A binder to this site on EspC, a protein exported by type VII secretion, has to cover a helical surface that mixes aliphatic and aromatic side chains with serines, acids and a short loop. Nonpolar groups gain from burial only if their shapes fit, while polar groups need partners to replace the water they lose.

Target sequence: MGDYFRVEVDDLDRLLQQLKQSQEDLRSALNSMRDTGPKTTGSKTLDHACDEFHDSWDDAIKKIADGTAQLEEGLKATRKGYAETEDAIRDAFKGASA

Starting minibinder, 67 residues: MKERLKFYLKNLAIHKKDADRLGMSGGPIDSFKRLRDAVRAEIEKLAAEEPNDPLVKELQRMIAALH

Modelled complex:
Amino acid sequence: MGDYFRVEVDDLDRLLQQLKQSQEDLRSALNSMRDTGPKTTGSKTLDHACDEFHDSWDDAIKKIADGTAQLEEGLKATRKGYAETEDAIRDAFKGASA
Amino acid sequence: MKERLKFYLKNLAIHKKDADRLGMSGGPIDSFKRLRDAVRAEIEKLAAEEPNDPLVKELQRMIAALH
């Protein structure tokens, strides 16, 4: 039972790290794209496509950040509950002995 | 234009890699495709005007690798 729980928590932690890395990579790339060169390329079609891309991916990165935060909080609460359950069992045995 | 397109292609490649890794769909993928297609159209214009320009040839290779 504990080994299965520990394995699933480790898998979720790996996903969390992957999400954090993706968030950092995407945010850095998106910011550098906006900061490069003149504000317009001279092509309305290209400028519009670039603005749509930036707005859409900025929103997506925020959703990834929100999902990552939710996963991180859920994982933290799960770890706390698991540790508290084991401590409660251990304390119950100690109380019976005392 | 040419340097700007090169930079756009580098950033699109990063976004494509992470989108594939995360299994993304919907709006972000649609916006990626639209920007990719707009970049491809500009490269085609440059290739028609300056077919022997080494930077234009590089842009053609980069867009082909992106899909």
């Amino acid at each position: 039972m504990g080994d299965y729980f520990r394995v699933e928590v480790d898998d979720l932690d790996r996903l969390l790290q992957q999400l954090k890395q993706s968030q950092e990579d995407l945010r850095s790339a998106l910011n550098s794209m906006r900061d490069t060169g003149p504000k317009t390329t001279g092509s309305k079609t290209l400028d519009h496509a670039c603005d749509e891309f930036h707005d859409s991916w900025d929103d997506a990165i925020k959703k990834i950040a929100d999902g990552t935060a939710q996963l991180e909080e859920g994982l933290k609460a799960t770890r706390k509950g698991y540790a508290e359950t084991e401590d409660a069992i251990r304390d119950a045995f100690k109380g019976a002995s005392a | 234009m040419k340097e700007r397109l090169k930079f756009y292609l580098k950033n699109l490649a990063i976004h494509k890699k992470d989108a594939d890794r995360l299994g993304m769909s919907g709006g972000p993928i649609d916006s990626f495709k639209r920007l990719r297609d707009a970049v491809r159209a500009e490269i085609e214009k440059l290739a028609a005007e300056e077919p022997n320009d080494p930077l234009v040839k590089e842009l053609q290779r980069m867009i082909a690798a992106l899909h």

Every structure and every effect on binding described here is predicted by computation, not measured. Each variant is made from the baseline, the best design so far, and compared with it. All substitutions are in the binder, whose first two helices face the target.

## Variant 1

L5I, R21E and L22Q together are predicted to impair binding. No reliable pose emerges, so only the old contacts are known. In the first helix, R21 hydrogen-bonds to target S22, while L5 grazes target L46 and L22 grazes target L19 and I64. Reversing a charge and making a leucine polar could each contribute.

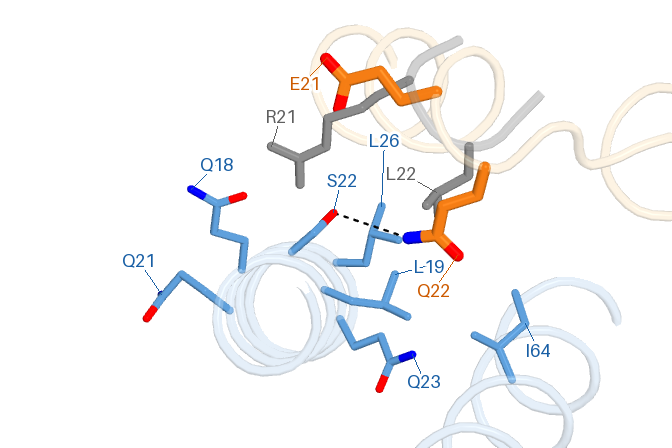
L22Q and R21E near target L19, S22 and I64, with old side chains gray, new ones orange and target residues blue. Dashes in these pictures mark polar contacts in a single prediction; only those that persist from model to model count as bonds in the text.

## Variant 2

With I14E, A19F and L35Q, computed binding drops sharply, and the pose is uncertain. In the baseline, I14 rests on target A29, A19 on target W57, and L35, in the second helix, on target A49, C50 and F53. Polar groups may suit these surfaces poorly, and phenylalanine may not fit in alanine's space.

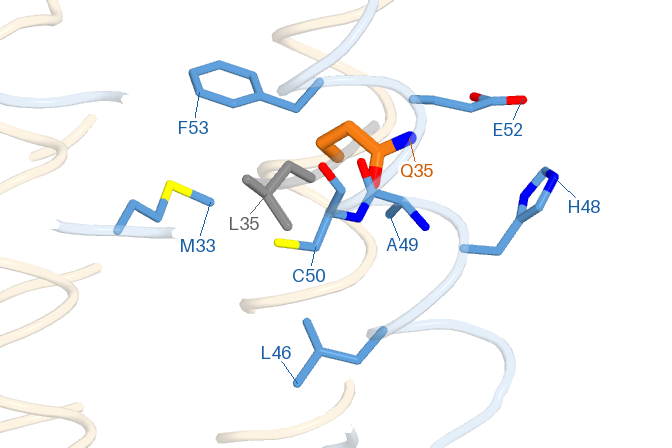
L35Q, overlaid on the baseline pose, near target A49, C50 and F53.

## Variant 3

M1Y with G27Q ranks about level with the baseline, which stays. The pose shifts: the terminal residue leaves target T41 for M33, G37 and P38, and Q27 hydrogen-bonds to target S56, as the glycine backbone did. Binder R4 gives up its loop contacts for target M33. Gains and losses may cancel.

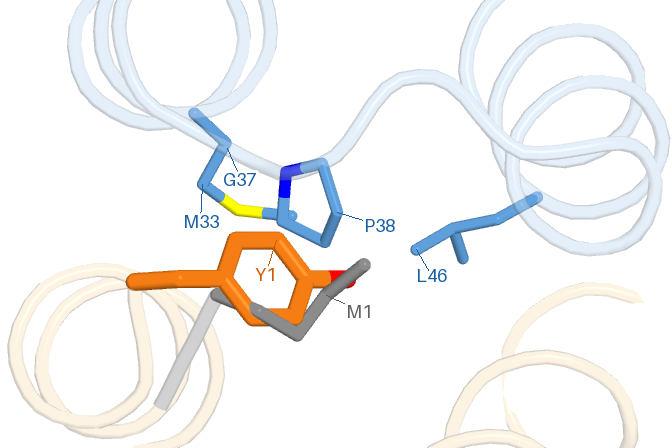
M1Y near target M33, G37 and P38, with the old binder overlaid on the new pose.

## Variant 4

I14A, R21K and L35Y are computed to be unfavorable as a set. The model cannot place this binder with confidence. Alanine offers target A29 less surface, lysine may not reproduce the hydrogen bond to target S22, and tyrosine could crowd the patch around target C50.

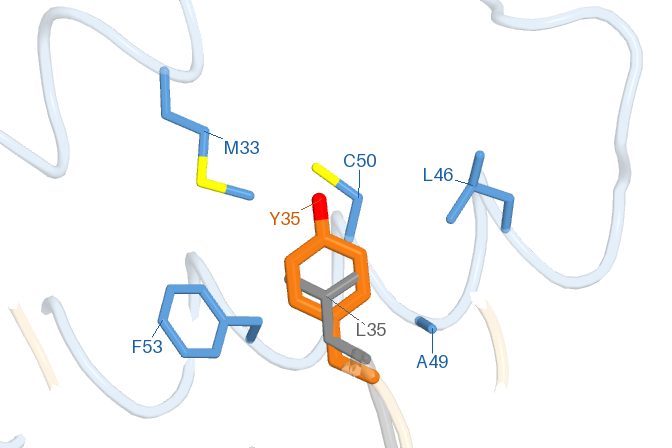
L35Y, overlaid on the baseline pose, beside target A49, C50 and F53.

## Variant 5

H15F with G27D is predicted to improve binding, and both enter the baseline. F15, in the first helix, meets the same target residues as histidine: L26, A29, L30, F53 and W57. D27 only brushes target S56, and the backbone hydrogen bond there is gone. A less polar ring plausibly suits the hydrophobic pocket, but neither substitution is tested alone.

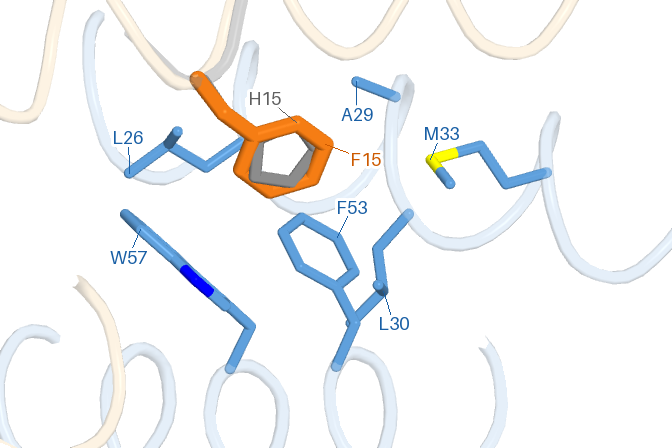
H15F among target L26, A29, L30, F53 and W57.

## Variant 6

Y8L, L12Y and S31Y rank far lower. There is no dependable pose to inspect. Baseline Y8 covers target M33, L46 and C50, while L12 and S31 both lie against target F53. Two added tyrosines may overfill the space around that ring.

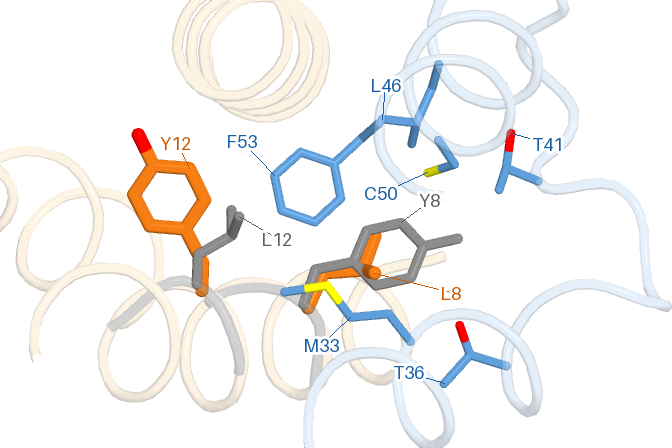
Y8L and L12Y near target M33, L46, C50 and F53.

## Variant 7

N11L plus F15M leaves computed binding essentially unchanged, and neither is kept. L11 retains asparagine's contacts with target A29 and M33 and adds S32. M15 reaches the same pocket residues as phenylalanine, suggesting that a flexible nonpolar chain can stand in for the ring here.

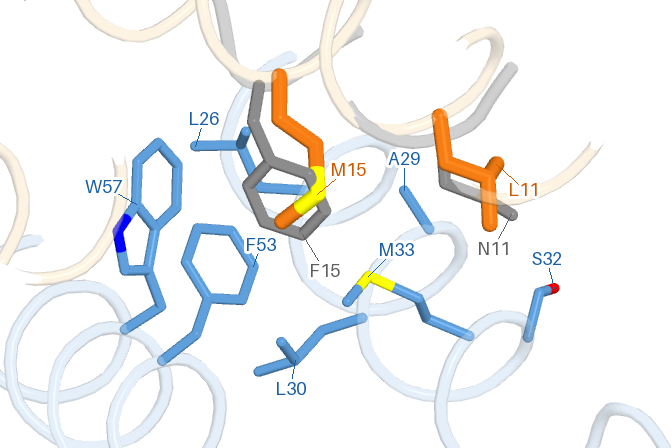
F15M and N11L with target L26, A29, S32, M33 and F53.

## Variant 8

Pairing F15M with L35W is expected to reduce affinity. M15 again preserves the pocket contacts. W35 keeps target A49, C50 and F53 and adds M33, but binder Y8 loses target L46. Since F15M was tolerated alongside N11L, the bulky tryptophan is the likelier cause.

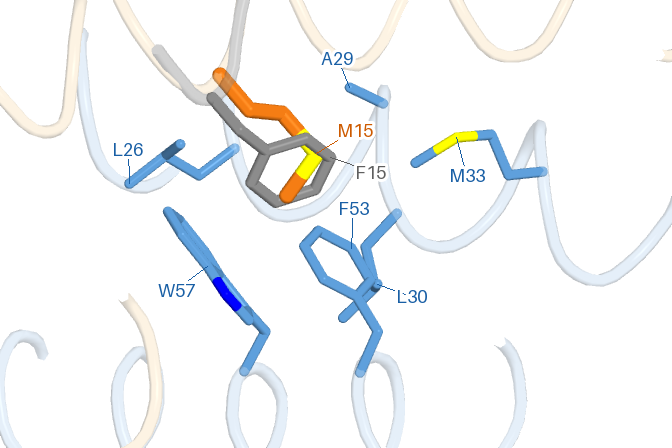
F15M among target L26, L30, F53 and W57.

## Variant 9

Computed binding falls steeply with M1P and L12R. The complex has no trustworthy pose. M1 previously lay against target T41 and L46, and L12 against target F53. Burying arginine's charge in place of leucine could be costly, though proline's share is unknown.

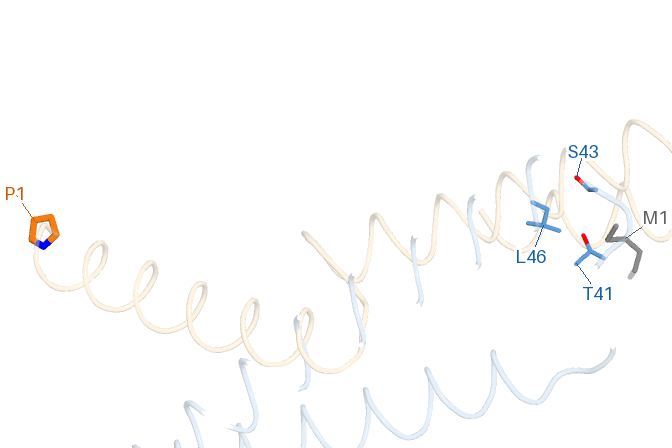
M1P, overlaid on the baseline pose, near target T41 and L46.

## Variant 10

F15E with R34Y ranks lower. E15 stays in the pocket and is modelled hydrogen-bonding to the backbone of target L30, which probably does not repay burying a carboxylate. In the second helix, Y34 trades the salt bridge with target E52 for contacts with target H48 and A49, including a hydrogen bond to H48.

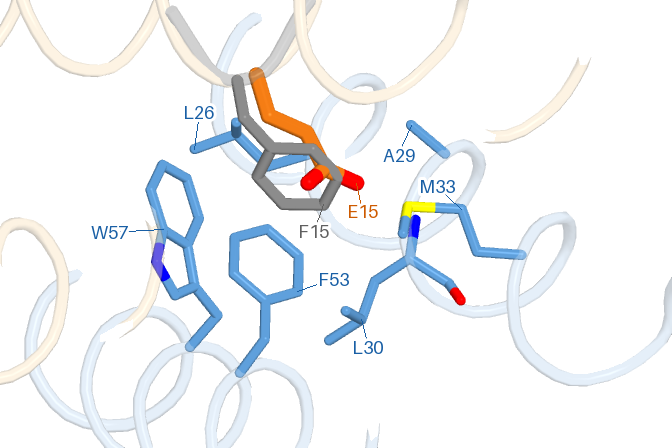
F15E surrounded by target L26, A29, L30, F53 and W57.

## Variant 11

F15Y, R34K and L35R are predicted to impair binding severely. No credible pose results. Lysine could in principle still pair with target E52, but the other substitutions bring a hydroxyl and a charge to the nonpolar surfaces flanking target F53.

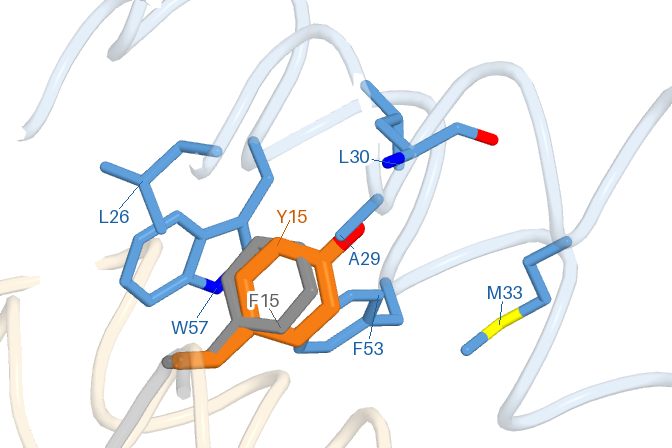
F15Y near target L26, L30, F53 and W57.

## Variant 12

The combination of P28I and F32I is computed to be unfavorable. Early in the second helix, I28 still touches target W57 and A60 and adds S56, but lacks the backbone hydrogen bond to W57. I32 contacts target W57 instead of F53. Either loss may matter, as may isoleucine's β-branching in a helix.

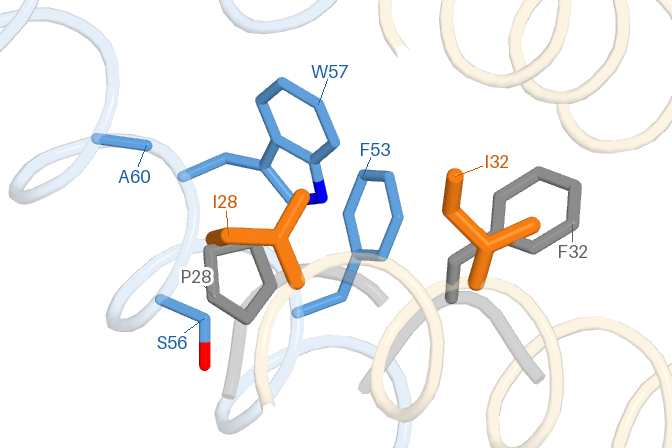
P28I and F32I beside target F53, S56, W57 and A60.

## Variant 13

F15H, R21K and R40E make little predicted difference, so the baseline stands. H15 matches phenylalanine's contacts, K21 loses the hydrogen bond to target S22, and position 40 has no lasting target contact either way. Histidine's return without an evident penalty cautions against crediting variant 5 to F15 alone.

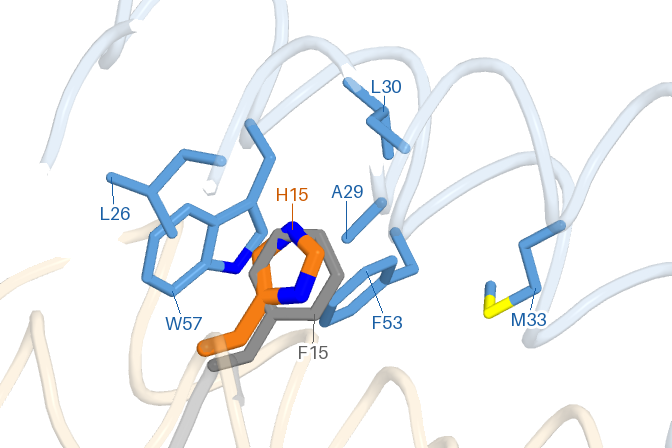
F15H with target L26, A29, L30, F53 and W57.

## Variant 14

N11D with D18L is computed to be roughly neutral and is not retained. D11 keeps target M33 but loses A29. In the first helix, L18 removes an acid close to target D25 and packs against D25 and L26. Relief from repulsion may be offset by the new charge beside target M33.

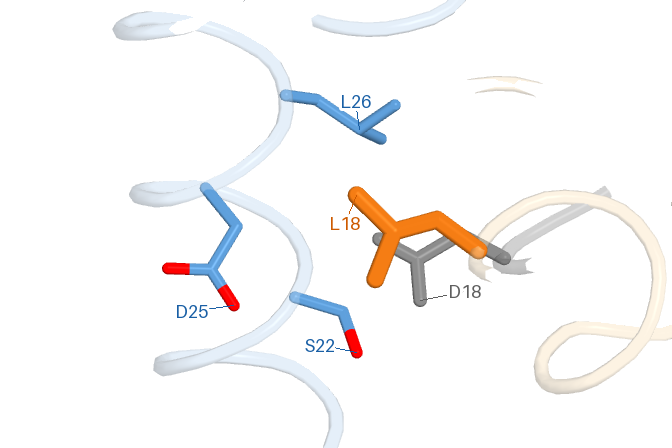
D18L near target S22, D25 and L26.

## Variant 15

The ranking hardly moves for R4I, R21V and S31A, and none carries forward. I4 contacts target P38 and T41 without arginine's hydrogen bonds to the loop backbone. V21 loses the bond to target S22, and A31 only skims target E52, F53 and S56. The lost bonds appear dispensable, perhaps because binder F7 and Y8 gain loop contacts.

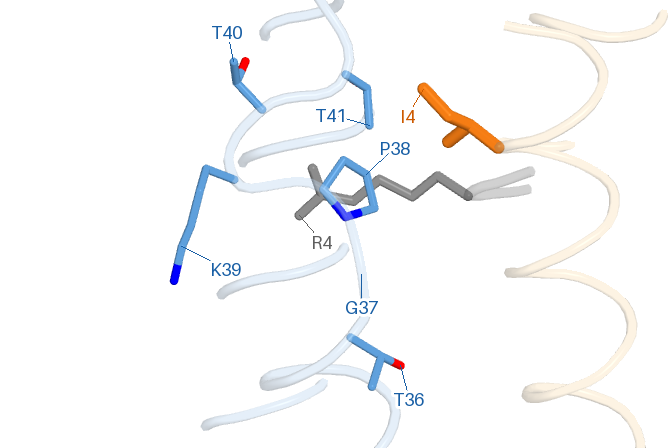
R4I beside target P38, T40 and T41.

## Variant 16

M1N and F32W are expected to leave affinity much as it is, so the baseline is unchanged. N1 has no persistent contact where methionine touched target T41 and L46, and W32 meets target F53 as phenylalanine did. Both positions seem fairly permissive.

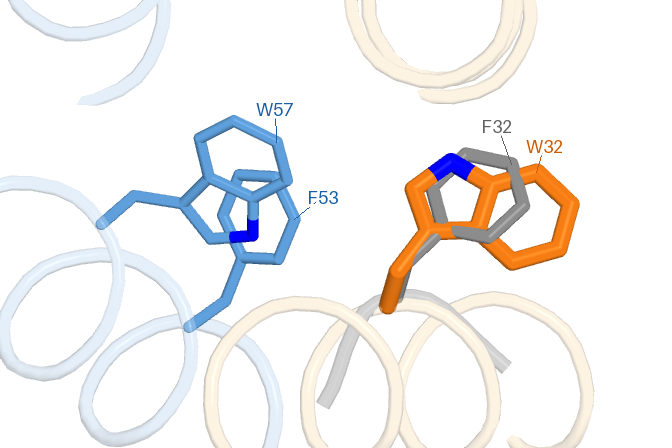
F32W near target F53 and W57.

## Variant 17

With R4T and N11Y, computed binding goes up, and this becomes the baseline. T4 keeps target T41 but drops the backbone hydrogen bonds. Y11 spans target A29, S32 and M33 and hydrogen-bonds to S32, while binder F7 and Y8 gain loop contacts. Tyrosine's broad ring and polar tip may suit this mixed surface, although its effect is not isolated.

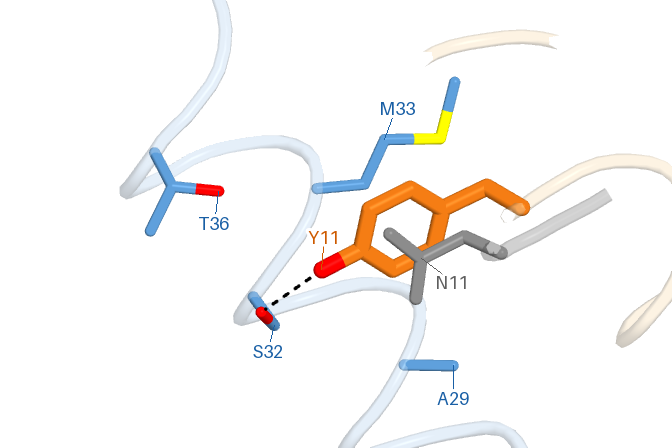
N11Y with target A29, S32 and M33.

## Variant 18

Y8L, I14K and F32L are expected to enhance affinity, and all are carried forward. L8 keeps target L46 and C50 while releasing M33 and T41. K14 packs against target A29, which isoleucine now only grazed, and L32 retains target F53. These contacts do not clearly explain the gain. Y8L also appeared in variant 6, so that drop more likely involves the added tyrosines.

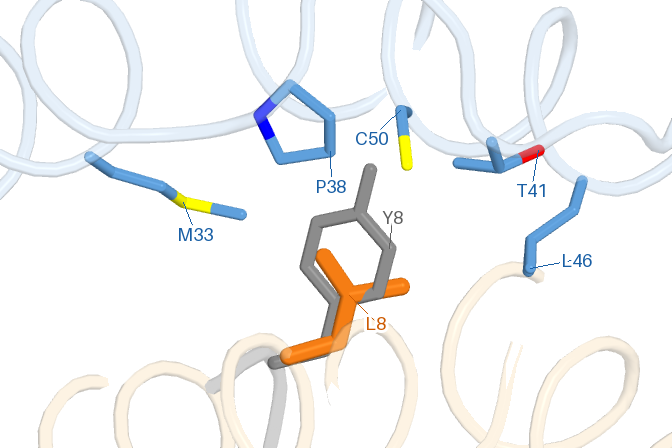
Y8L near target M33, T41, L46 and C50.

## Variant 19

T4I, S25G and A64K rank much lower. I4 touches target T41 just as threonine did, and neither loop position 25 nor position 64 in the third helix makes a stable target contact before or after. The contacts leave the drop unexplained. Isoleucine was tolerated in variant 15, so an effect on the binder's own conformation is one possibility.

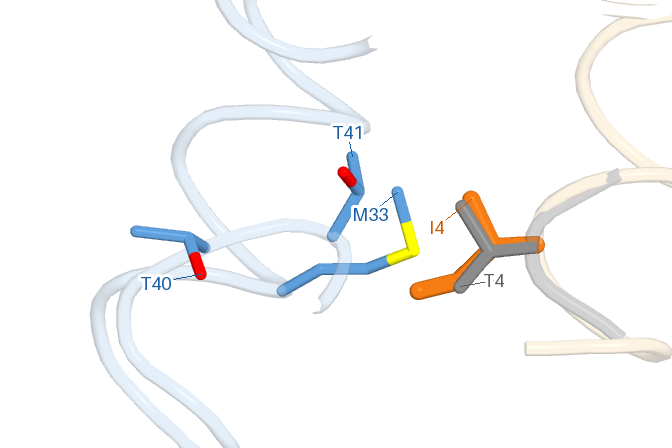
T4I near target M33, T40 and T41, with the old binder overlaid on the new pose.

## What the predictions favor

The best design is variant 18, carrying R4T, Y8L, N11Y, I14K, H15F, G27D and F32L. It ranks far above the start and has a confidently predicted interface.

Final sequence: MKETLKFLLKYLAKFKKDADRLGMSGDPIDSLKRLRDAVRAEIEKLAAEEPNDPLVKELQRMIAALH

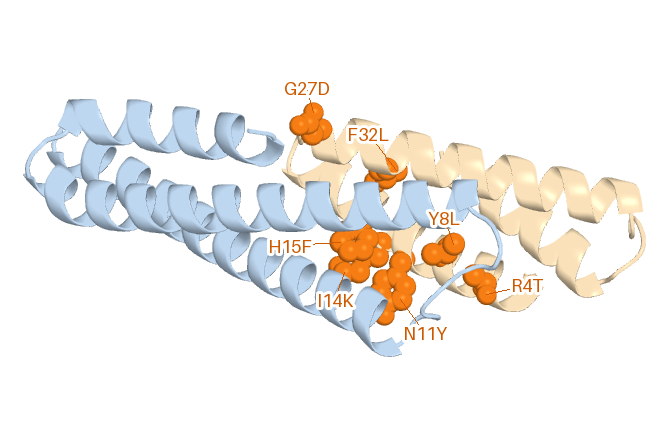
The whole final complex, with the target pale blue, the binder pale orange and side chains that differ from the start as orange spheres.

The predictions favor a closely fitted nonpolar core around target F53 and W57. Binder F15 fills the pocket these form with target L26, A29 and L30, although methionine and histidine are tolerated in some combinations. Leucines suit binder positions 8, 32 and 35, covering target L46, A49, C50 and F53. Binder A19, M24 and P28 surround target W57, with P28 adding a backbone hydrogen bond.

Around that core, binder F7 lies along target M33 to P38, and Y11 combines packing with a hydrogen bond to target S32. Binder R34 pairs with target E52, and E42 hydrogen-bonds to target S43. Binder positions 1 and 21 appear less demanding.

The changes to avoid are replacing binder L12 or L35 with bulky aromatic or polar residues, and putting glutamate or tyrosine at binder position 15. Every variant with such a change ranks lower, though each also carries other substitutions, so these rules remain inferences.